Engineer: The target is a DUF4268 domain-containing protein from a Chloroflexota bacterium.

Target sequence: MPIRPIVPARPGARARNERRFVRTAGFFRALPAPVKAALPARLKEVSHRVRSSQAQWFYDDPRLHFEAWWHRNTGRLELGLHLEAAPALNERIAAGLARQLLMIKARLGERIDLEPWDRGWIRLYETHPVEVFDAARVKVTAARMAELIGVIWPMCQDLRRSDAKIRLAERE

Starting nanobody: QLQLVESGGGLVQAGGSMRLSCAASGSFSSSVDGWHRQAPGKQRELVAAIYGDNTVYDDSVKGRFTISRDNTKNTVYLQMNSLKVEDTAVYYCARTDFSSGFPTYWGQGTQVTVSS

Modelled complex:
Amino acid sequence: MPIRPIVPARPGARARNERRFVRTAGFFRALPAPVKAALPARLKEVSHRVRSSQAQWFYDDPRLHFEAWWHRNTGRLELGLHLEAAPALNERIAAGLARQLLMIKARLGERIDLEPWDRGWIRLYETHPVEVFDAARVKVTAARMAELIGVIWPMCQDLRRSDAKIRLAERE
Amino acid sequence: QLQLVESGGGLVQAGGSMRLSCAASGSFSSSVDGWHRQAPGKQRELVAAIYGDNTVYDDSVKGRFTISRDNTKNTVYLQMNSLKVEDTAVYYCARTDFSSGFPTYWGQGTQVTVSS
């Protein structure tokens, strides 16, 4: 009366489960290497900073950084750009991003959104529910972070260069 | 060198329909394709964009306009239904390589005139 054969146990059956991180700090420490590996060549020289519940990536100004941030209270992982520089610079970059928001959503998906956040800071970000922090989540998160950096950072560089050129012309 | 060529514009009565086409001379990459429009005295604005299966629309055209792409013809379309006088504009197709940040290539534009 067997309906289907029982699959025999294999050596190492307990090792089939994906390795899970005991603490979130281990998860965030595992992100920088695969993020760097997935970045295009012109963007591979990225700096990073890791803490227990977040990791940041930045180039020439750590106030303009990409962040992976675990929101324990909601069970969601935030990925996005944080504009935490002077309010005038933040607003000029954000205005440029806002004019392109539909194009950004076309490229990156509808869930990414731009909003003001905390004392003149602004973020362009998405969130994902996360129940388990494991090696598979590292791969998915790193690939997505590299994609966000690759699309958004060149826009920020262009917007910042245009702003610097305008301000220099005004001072003369 | 990439060229984008619009066709399909012209004069149409309010309530009518029109389909715009944008043929690209170069190979398609990971770029976003879009339709923009510029009415007299106004700034150019995004109407619709497409990347893979993702489509987005300006609120003023949602439910009336449909963007689509035929990869075998390297052509992007804008189907415009229930046209209004305020849709009158020069329509431009554009291709955006986000490694450059903003729309990278523009067509020459095609006039759409909606009469009441």
């Amino acid at each position: 009366m067997p309906i289907r054969p029982i699959v025999p146990a294999r050596p190492g059956a307990r090792a089939r489960n994906e390795r899970r991180f005991v603490r979130t700090a281990g998860f965030f420490r595992a992100l920088p290497a695969p993020v760097k590996a997935a970045l295009p060549a012109r963007l591979k020289e990225v700096s990073h900073r890791v803490r227990s519940s977040q990791a940041q990536w930045f180039y020439d100004d750590p106030r303009l950084h990409f962040e992976a941030w675990w929101h324990r209270n909601t069970g969601r992982l935030e990925l996005g750009l944080h504009l935490e520089a002077a309010p005038a610079l933040n607003e000029r970059i954000a205005a440029g991003l806002a004019r392109q928001l539909l194009m950004i959503k076309a490229r990156l998906g509808e869930r990414i959104d731009l909003e003001p956040w905390d004392r003149g800071w602004i973020r362009l970000y998405e969130t994902h529910p996360v129940e388990v922090f494991d090696a598979a989540r590292v791969k998915v998160t790193a690939a997505r972070m590299a994609e966000l950096i690759g699309v958004i950072w060149p826009m920020c560089q262009d917007l910042r260069r245009s702003d610097a050129k305008i301000r220099l012309a005004e001072r003369e | 060198q990439l060229q984008l060529v619009e066709s399909g514009g012209g004069l149409v009565q309010a309530g009518g329909s029109m389909r715009l086409s944008c043929a690209a001379s170069g190979s398609f990459s990971s770029s976003v394709d879009g339709w923009h429009r510029q009415a007299p005295g106004k700034q150019r604005e995004l109407v619709a964009a497409i990347y893979g299966d993702n489509t987005v629309y300006d609120d003023s055209v949602k439910g009336r306009f449909t963007i689509s792409r035929d990869n075998t013809k390297n052509t992007v379309y804008l189907q415009m239904n229930s046209l209004k006088v305020e849709d009158t504009a020069v329509y431009y197709c554009a291709r955006t390589d986000f490694s450059s940040g903003f729309p990278t290539y523009w067509g020459q534009g095609t006039q759409v005139t909606v009469s009441s």

All structures and binding outcomes here are computed predictions, not laboratory measurements.

Numbering each chain sequentially, the first variant changes the binder's Val32 to Gly in CDR1 and Gly101 to Asp in CDR3. What happens?

Analyst: Val32 rests against target Met103 and Arg107, while Gly101 grazes Met155 and Asp158. The pair is predicted to diminish binding sharply, and no reliable pose emerges. Lost packing or a new charge near target Asp158 could be responsible.

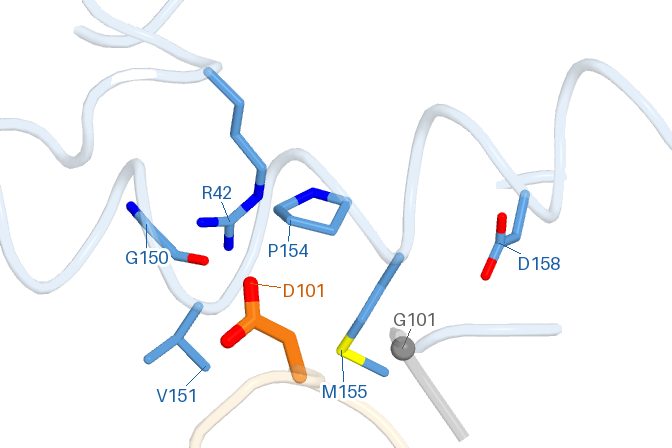
Gly101 to Asp, overlaid on the starting pose near target Met155 and Asp158, with the old residue gray, the new orange and the target blue. Dashes in these pictures mark polar contacts in a single prediction; the description keeps to bonds found in a majority of the models.

Engineer: What about Phe98 to Arg in CDR3?

Analyst: Phe98 nestles among target Met103, Ile104, Arg107, Val151 and Met155. Arginine is predicted to diminish binding greatly, leaving no dependable pose. This largely nonpolar patch, bordered by a positive residue, probably suits a ring better than another positive charge.

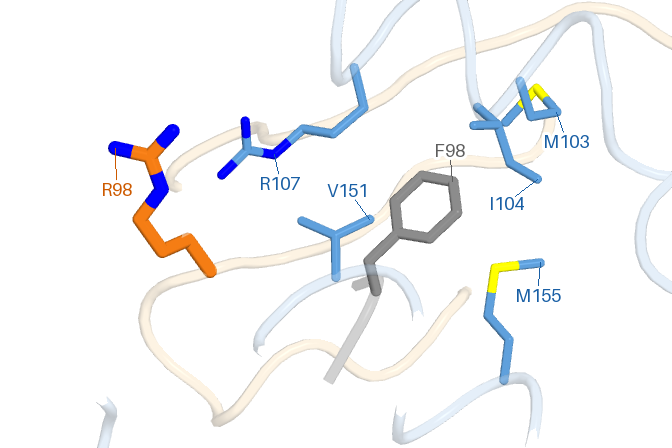
Phe98 to Arg, overlaid on the starting pose near target Met103, Arg107 and Met155.

Engineer: And Val56 to Thr in CDR2?

Analyst: Val56 lies against target Leu102, Lys105 and Ala106. This mutation is predicted to diminish binding. Threonine keeps those contacts and adds a hydrogen bond to the Leu102 backbone, which may not repay the cost of taking its hydroxyl out of water.

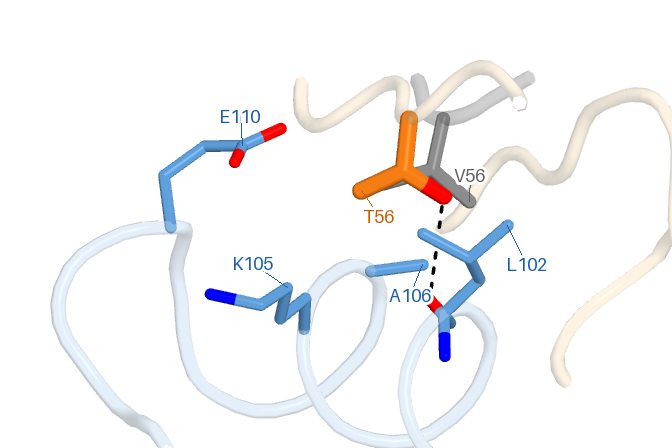
Val56 to Thr beside target Leu102, Lys105 and Ala106.

Engineer: How does Val32 to Gln fare with Thr96 to Ile in CDR3?

Analyst: Both original residues touch target Met103, and Val32 also meets Arg107. Together the mutations are predicted to diminish binding severely. No trustworthy pose remains. Crowding around Met103 is plausible, but neither mutation can be singled out.

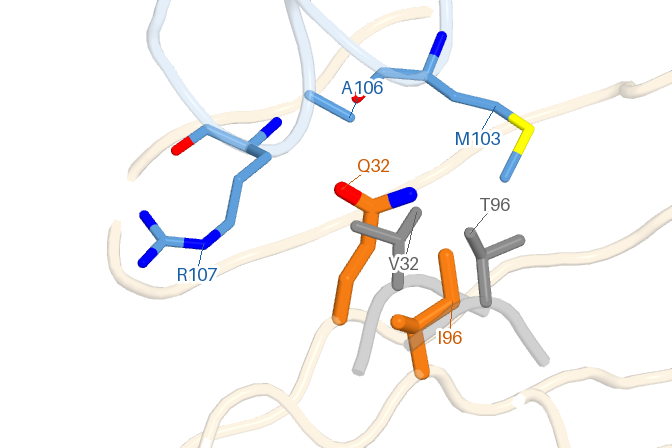
Val32 to Gln and Thr96 to Ile, with target Met103, Ala106 and Arg107.

Engineer: What about Ser30 to Thr in CDR1, with Tyr51 to Arg in CDR2?

Analyst: Ser30 brushes target Arg107, and Tyr51 leans on it. The combination is predicted to diminish binding. Thr30 has no lasting contact, while Arg51 lies against Arg107, hydrogen bonds to its backbone and forms a salt bridge with target Glu147. These gains don't explain the decline, though binder Phe98 does lose touch with target Ile104.

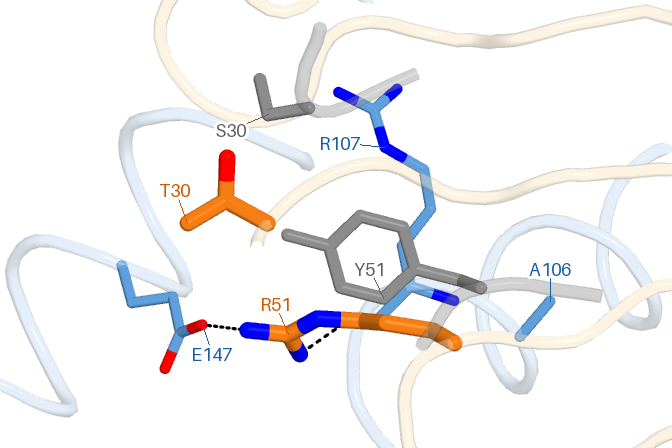
Tyr51 to Arg and Ser30 to Thr, with target Arg107 and Glu147.

Engineer: What follows from Asn54 to Arg in CDR2, with Phe102 to Tyr in CDR3?

Analyst: Asn54 touches target Ala106 and hydrogen bonds to its backbone, and binder Phe102 meets target Gln100, Asp158 and Leu159. This variant is predicted to boost binding greatly and becomes the current lead. Arg54 hydrogen bonds to the target backbone at Ala106 and Arg107 and reaches Gly109. Tyr102 settles against target Pro154, Met155 and Asp158, hydrogen bonding to the last. Arginine's reach and tyrosine's hydroxyl may both help, though their shares are unknown.

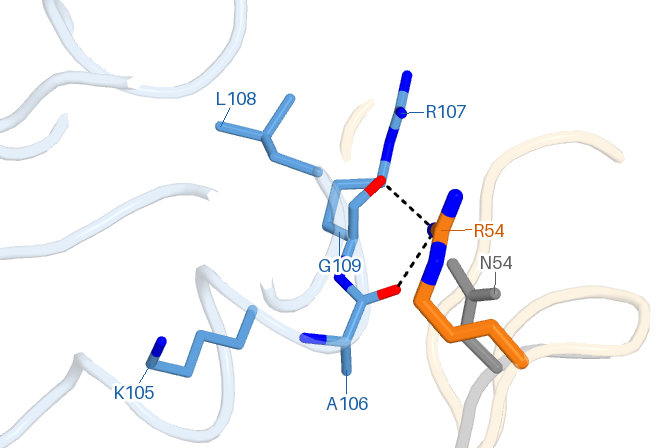
Asn54 to Arg beside target Ala106, Arg107 and Gly109.

Engineer: On that lead, what about Tyr57 to Trp in CDR2, with Tyr102 to Glu?

Analyst: Tyr57 only skims target Leu102, whereas Tyr102 engages Pro154, Met155 and Asp158. The pair is predicted to diminish binding markedly. Trp57 stays peripheral, Glu102 makes no stable contact, and binder Thr96 loses target Met103. Replacing a ring with an acid near Asp158 is the likelier cause, although it isn't isolated.

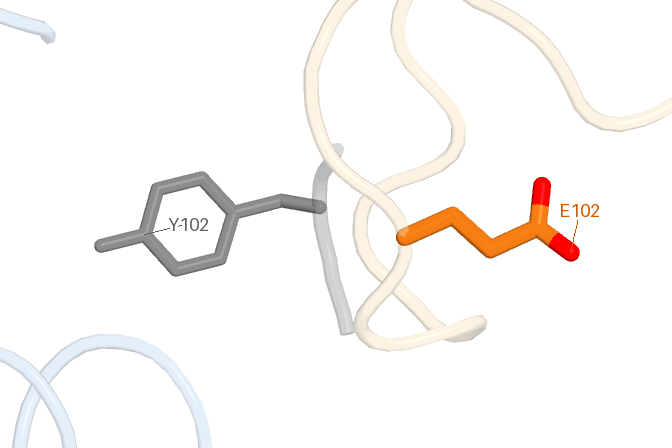
Tyr102 to Glu, with the earlier binder overlaid on the variant's pose.

Engineer: And Thr96 to Tyr alone?

Analyst: Thr96 sits against target Met103. Tyrosine is predicted to diminish binding substantially. It touches both Met103 and target Gln100, but binder Tyr102 loses its hydrogen bond to Asp158, suggesting that the extra bulk shifts CDR3.

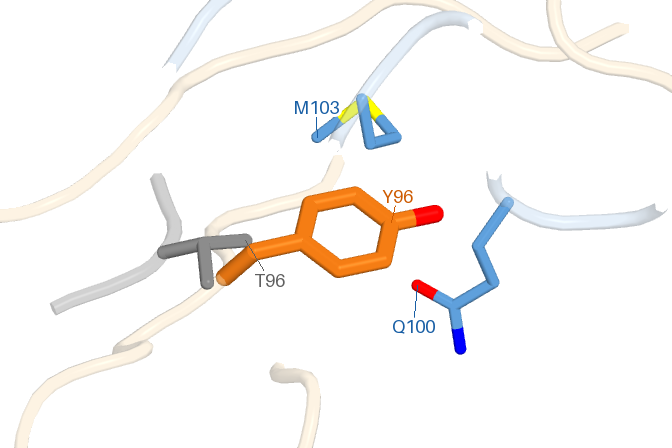
Thr96 to Tyr beside target Gln100 and Met103.

Engineer: How about Arg54 to Leu with Tyr102 to Lys?

Analyst: Arg54 bonds to the target backbone at Ala106 and Arg107, and Tyr102 to target Asp158. Replacing both is predicted to diminish binding steeply, with no credible pose. Leucine's side chain cannot hydrogen bond and lysine lacks a flat packing surface, so either could contribute.

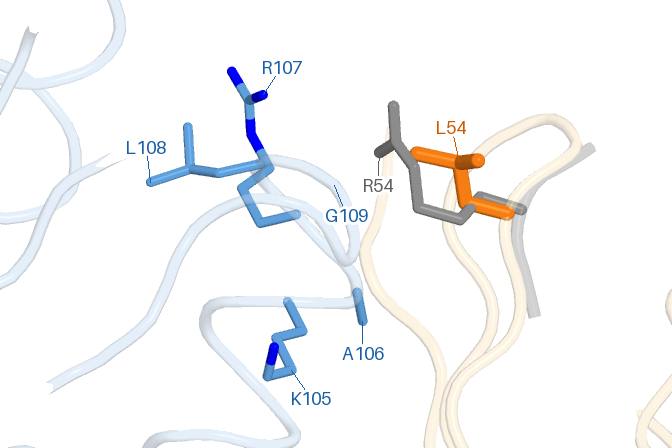
Arg54 to Leu, overlaid on the lead's pose near target Ala106, Arg107 and Gly109.

Engineer: What does Val32 to Met do?

Analyst: Valine contacts target Met103 and Arg107. Methionine is predicted to diminish binding heavily, and the binder cannot be placed reliably. Since both side chains are nonpolar, valine's compact shape probably matters.

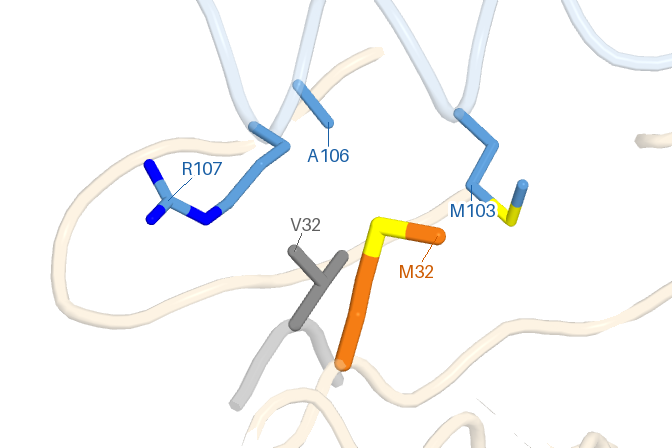
Val32 to Met, with target Met103, Ala106 and Arg107.

Engineer: And Val56 to Ala?

Analyst: In the current lead, Val56 touches target Leu102, Lys105, Ala106 and Glu110. Alanine is predicted to diminish binding sharply. It retains only Leu102, and binder Arg54 loses its packing against Ala106 and Gly109. Valine's methyl groups seem to fill space and help seat CDR2.

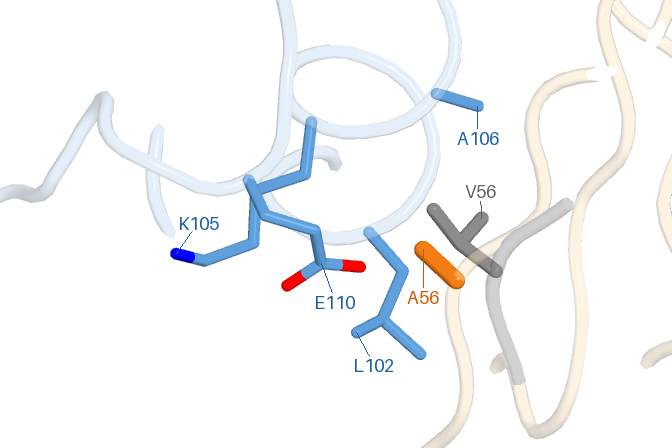
Val56 to Ala, with target Leu102, Lys105, Ala106 and Glu110.

Engineer: What about Ser30 to Asp?

Analyst: Serine makes only glancing contact with target Arg107. Aspartate is predicted to boost binding, so it joins Arg54 and Tyr102 in the current lead. It forms a salt bridge with Arg107, and binder Val32 gains contact with target Ala106. Pairing opposite charges is the likely benefit.

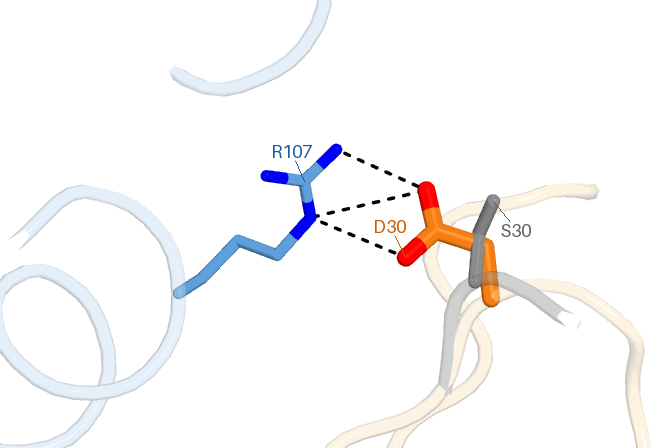
Ser30 to Asp beside target Arg107.

Engineer: From there, how does Gly101 to Asp do alone?

Analyst: Gly101 now has no persistent target contact. The mutation is predicted to diminish binding. Asp101 just grazes target Arg42, while binder Tyr102 loses both its packing and its hydrogen bond with Asp158. The loop may need glycine's flexibility, or the two aspartates may repel each other.

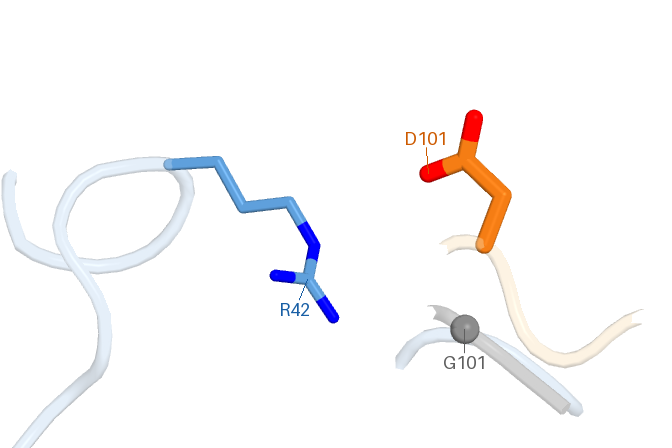
Gly101 to Asp near target Arg42.

Engineer: And Val32 to Gly with Gly101 to Asp, this time on the current lead?

Analyst: Val32 now meets target Met103, Ala106 and Arg107, and Gly101 has no steady partner. The pair is predicted to diminish binding, though less drastically than on the starting design. Asp101 forms a salt bridge with target Arg42, but Gly32 scarcely reaches Met103, and Tyr102 again parts from Asp158. Those losses apparently outweigh the bridge and some new packing by binder Leu46 and Ala49.

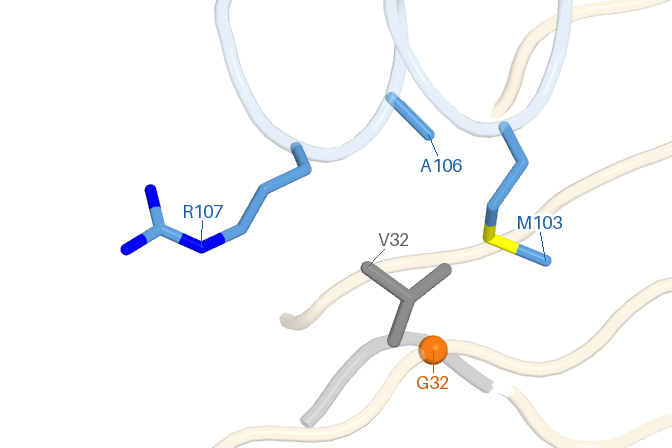
Val32 to Gly, with target Met103, Ala106 and Arg107.

Engineer: What about Thr96 to Tyr with Ser100 to Gly, also in CDR3?

Analyst: Thr96 rests on target Met103, while Ser100 has no consistent contact. This variant is predicted to diminish binding greatly. Tyr96 still meets Met103 and Gly100 gains nothing, while binder Val32, Val56 and Phe98 lose target Ala106, Glu110 and Met155, respectively. Added flexibility does not appear to make room for the ring.

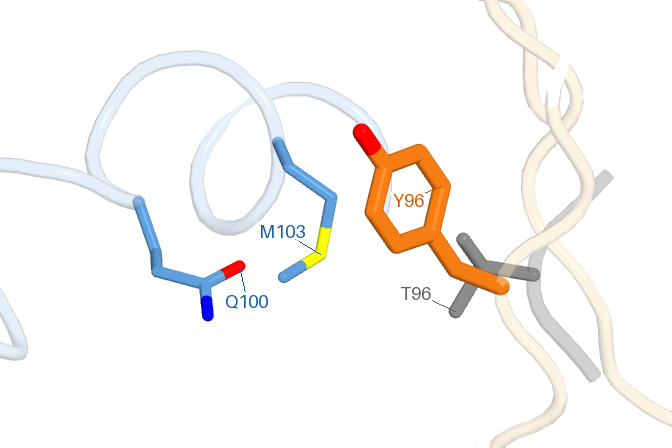
Thr96 to Tyr, with target Gln100 and Met103.

Engineer: Which design comes out best overall?

Analyst: The one carrying Ser30 to Asp, Asn54 to Arg and Phe102 to Tyr. Together they are predicted to boost binding greatly over the start, with a confidently modelled interface.

Final sequence: QLQLVESGGGLVQAGGSMRLSCAASGSFSDSVDGWHRQAPGKQRELVAAIYGDRTVYDDSVKGRFTISRDNTKNTVYLQMNSLKVEDTAVYYCARTDFSSGYPTYWGQGTQVTVSS

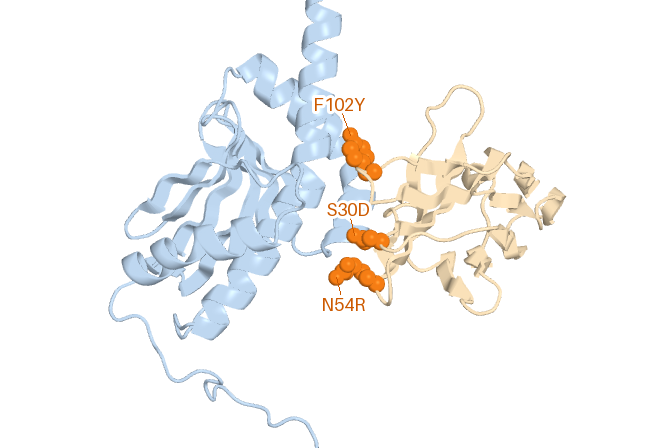
The final complex, with the target pale blue, the binder pale orange and the mutated side chains as orange spheres.

Engineer: What does this target want from a binder?

Analyst: The predictions favor close nonpolar packing on its helices, around Leu102, Met103, Ala106, Val151 and Met155. The binder supplies this through aromatic Phe98, framework Leu46 and compact, branched Val32, Val56 and Thr96.

Around that core, they favor an acid at binder position 30 to pair with target Arg107, with Tyr51 alongside. They also favor combining a long hydrogen bond donor at 54, for the target backbone near the helix end, with tyrosine at 102 for target Asp158.

On the binder, they argue against arginine at 98, a longer side chain at 32, a smaller or more polar one at 56, a bulky ring at 96 and aspartate at 101. Glycine at 32 and charges at 102 also look unfavorable, though they appear only in pairs. A new hydrogen bond or salt bridge is most promising when the existing contacts survive it.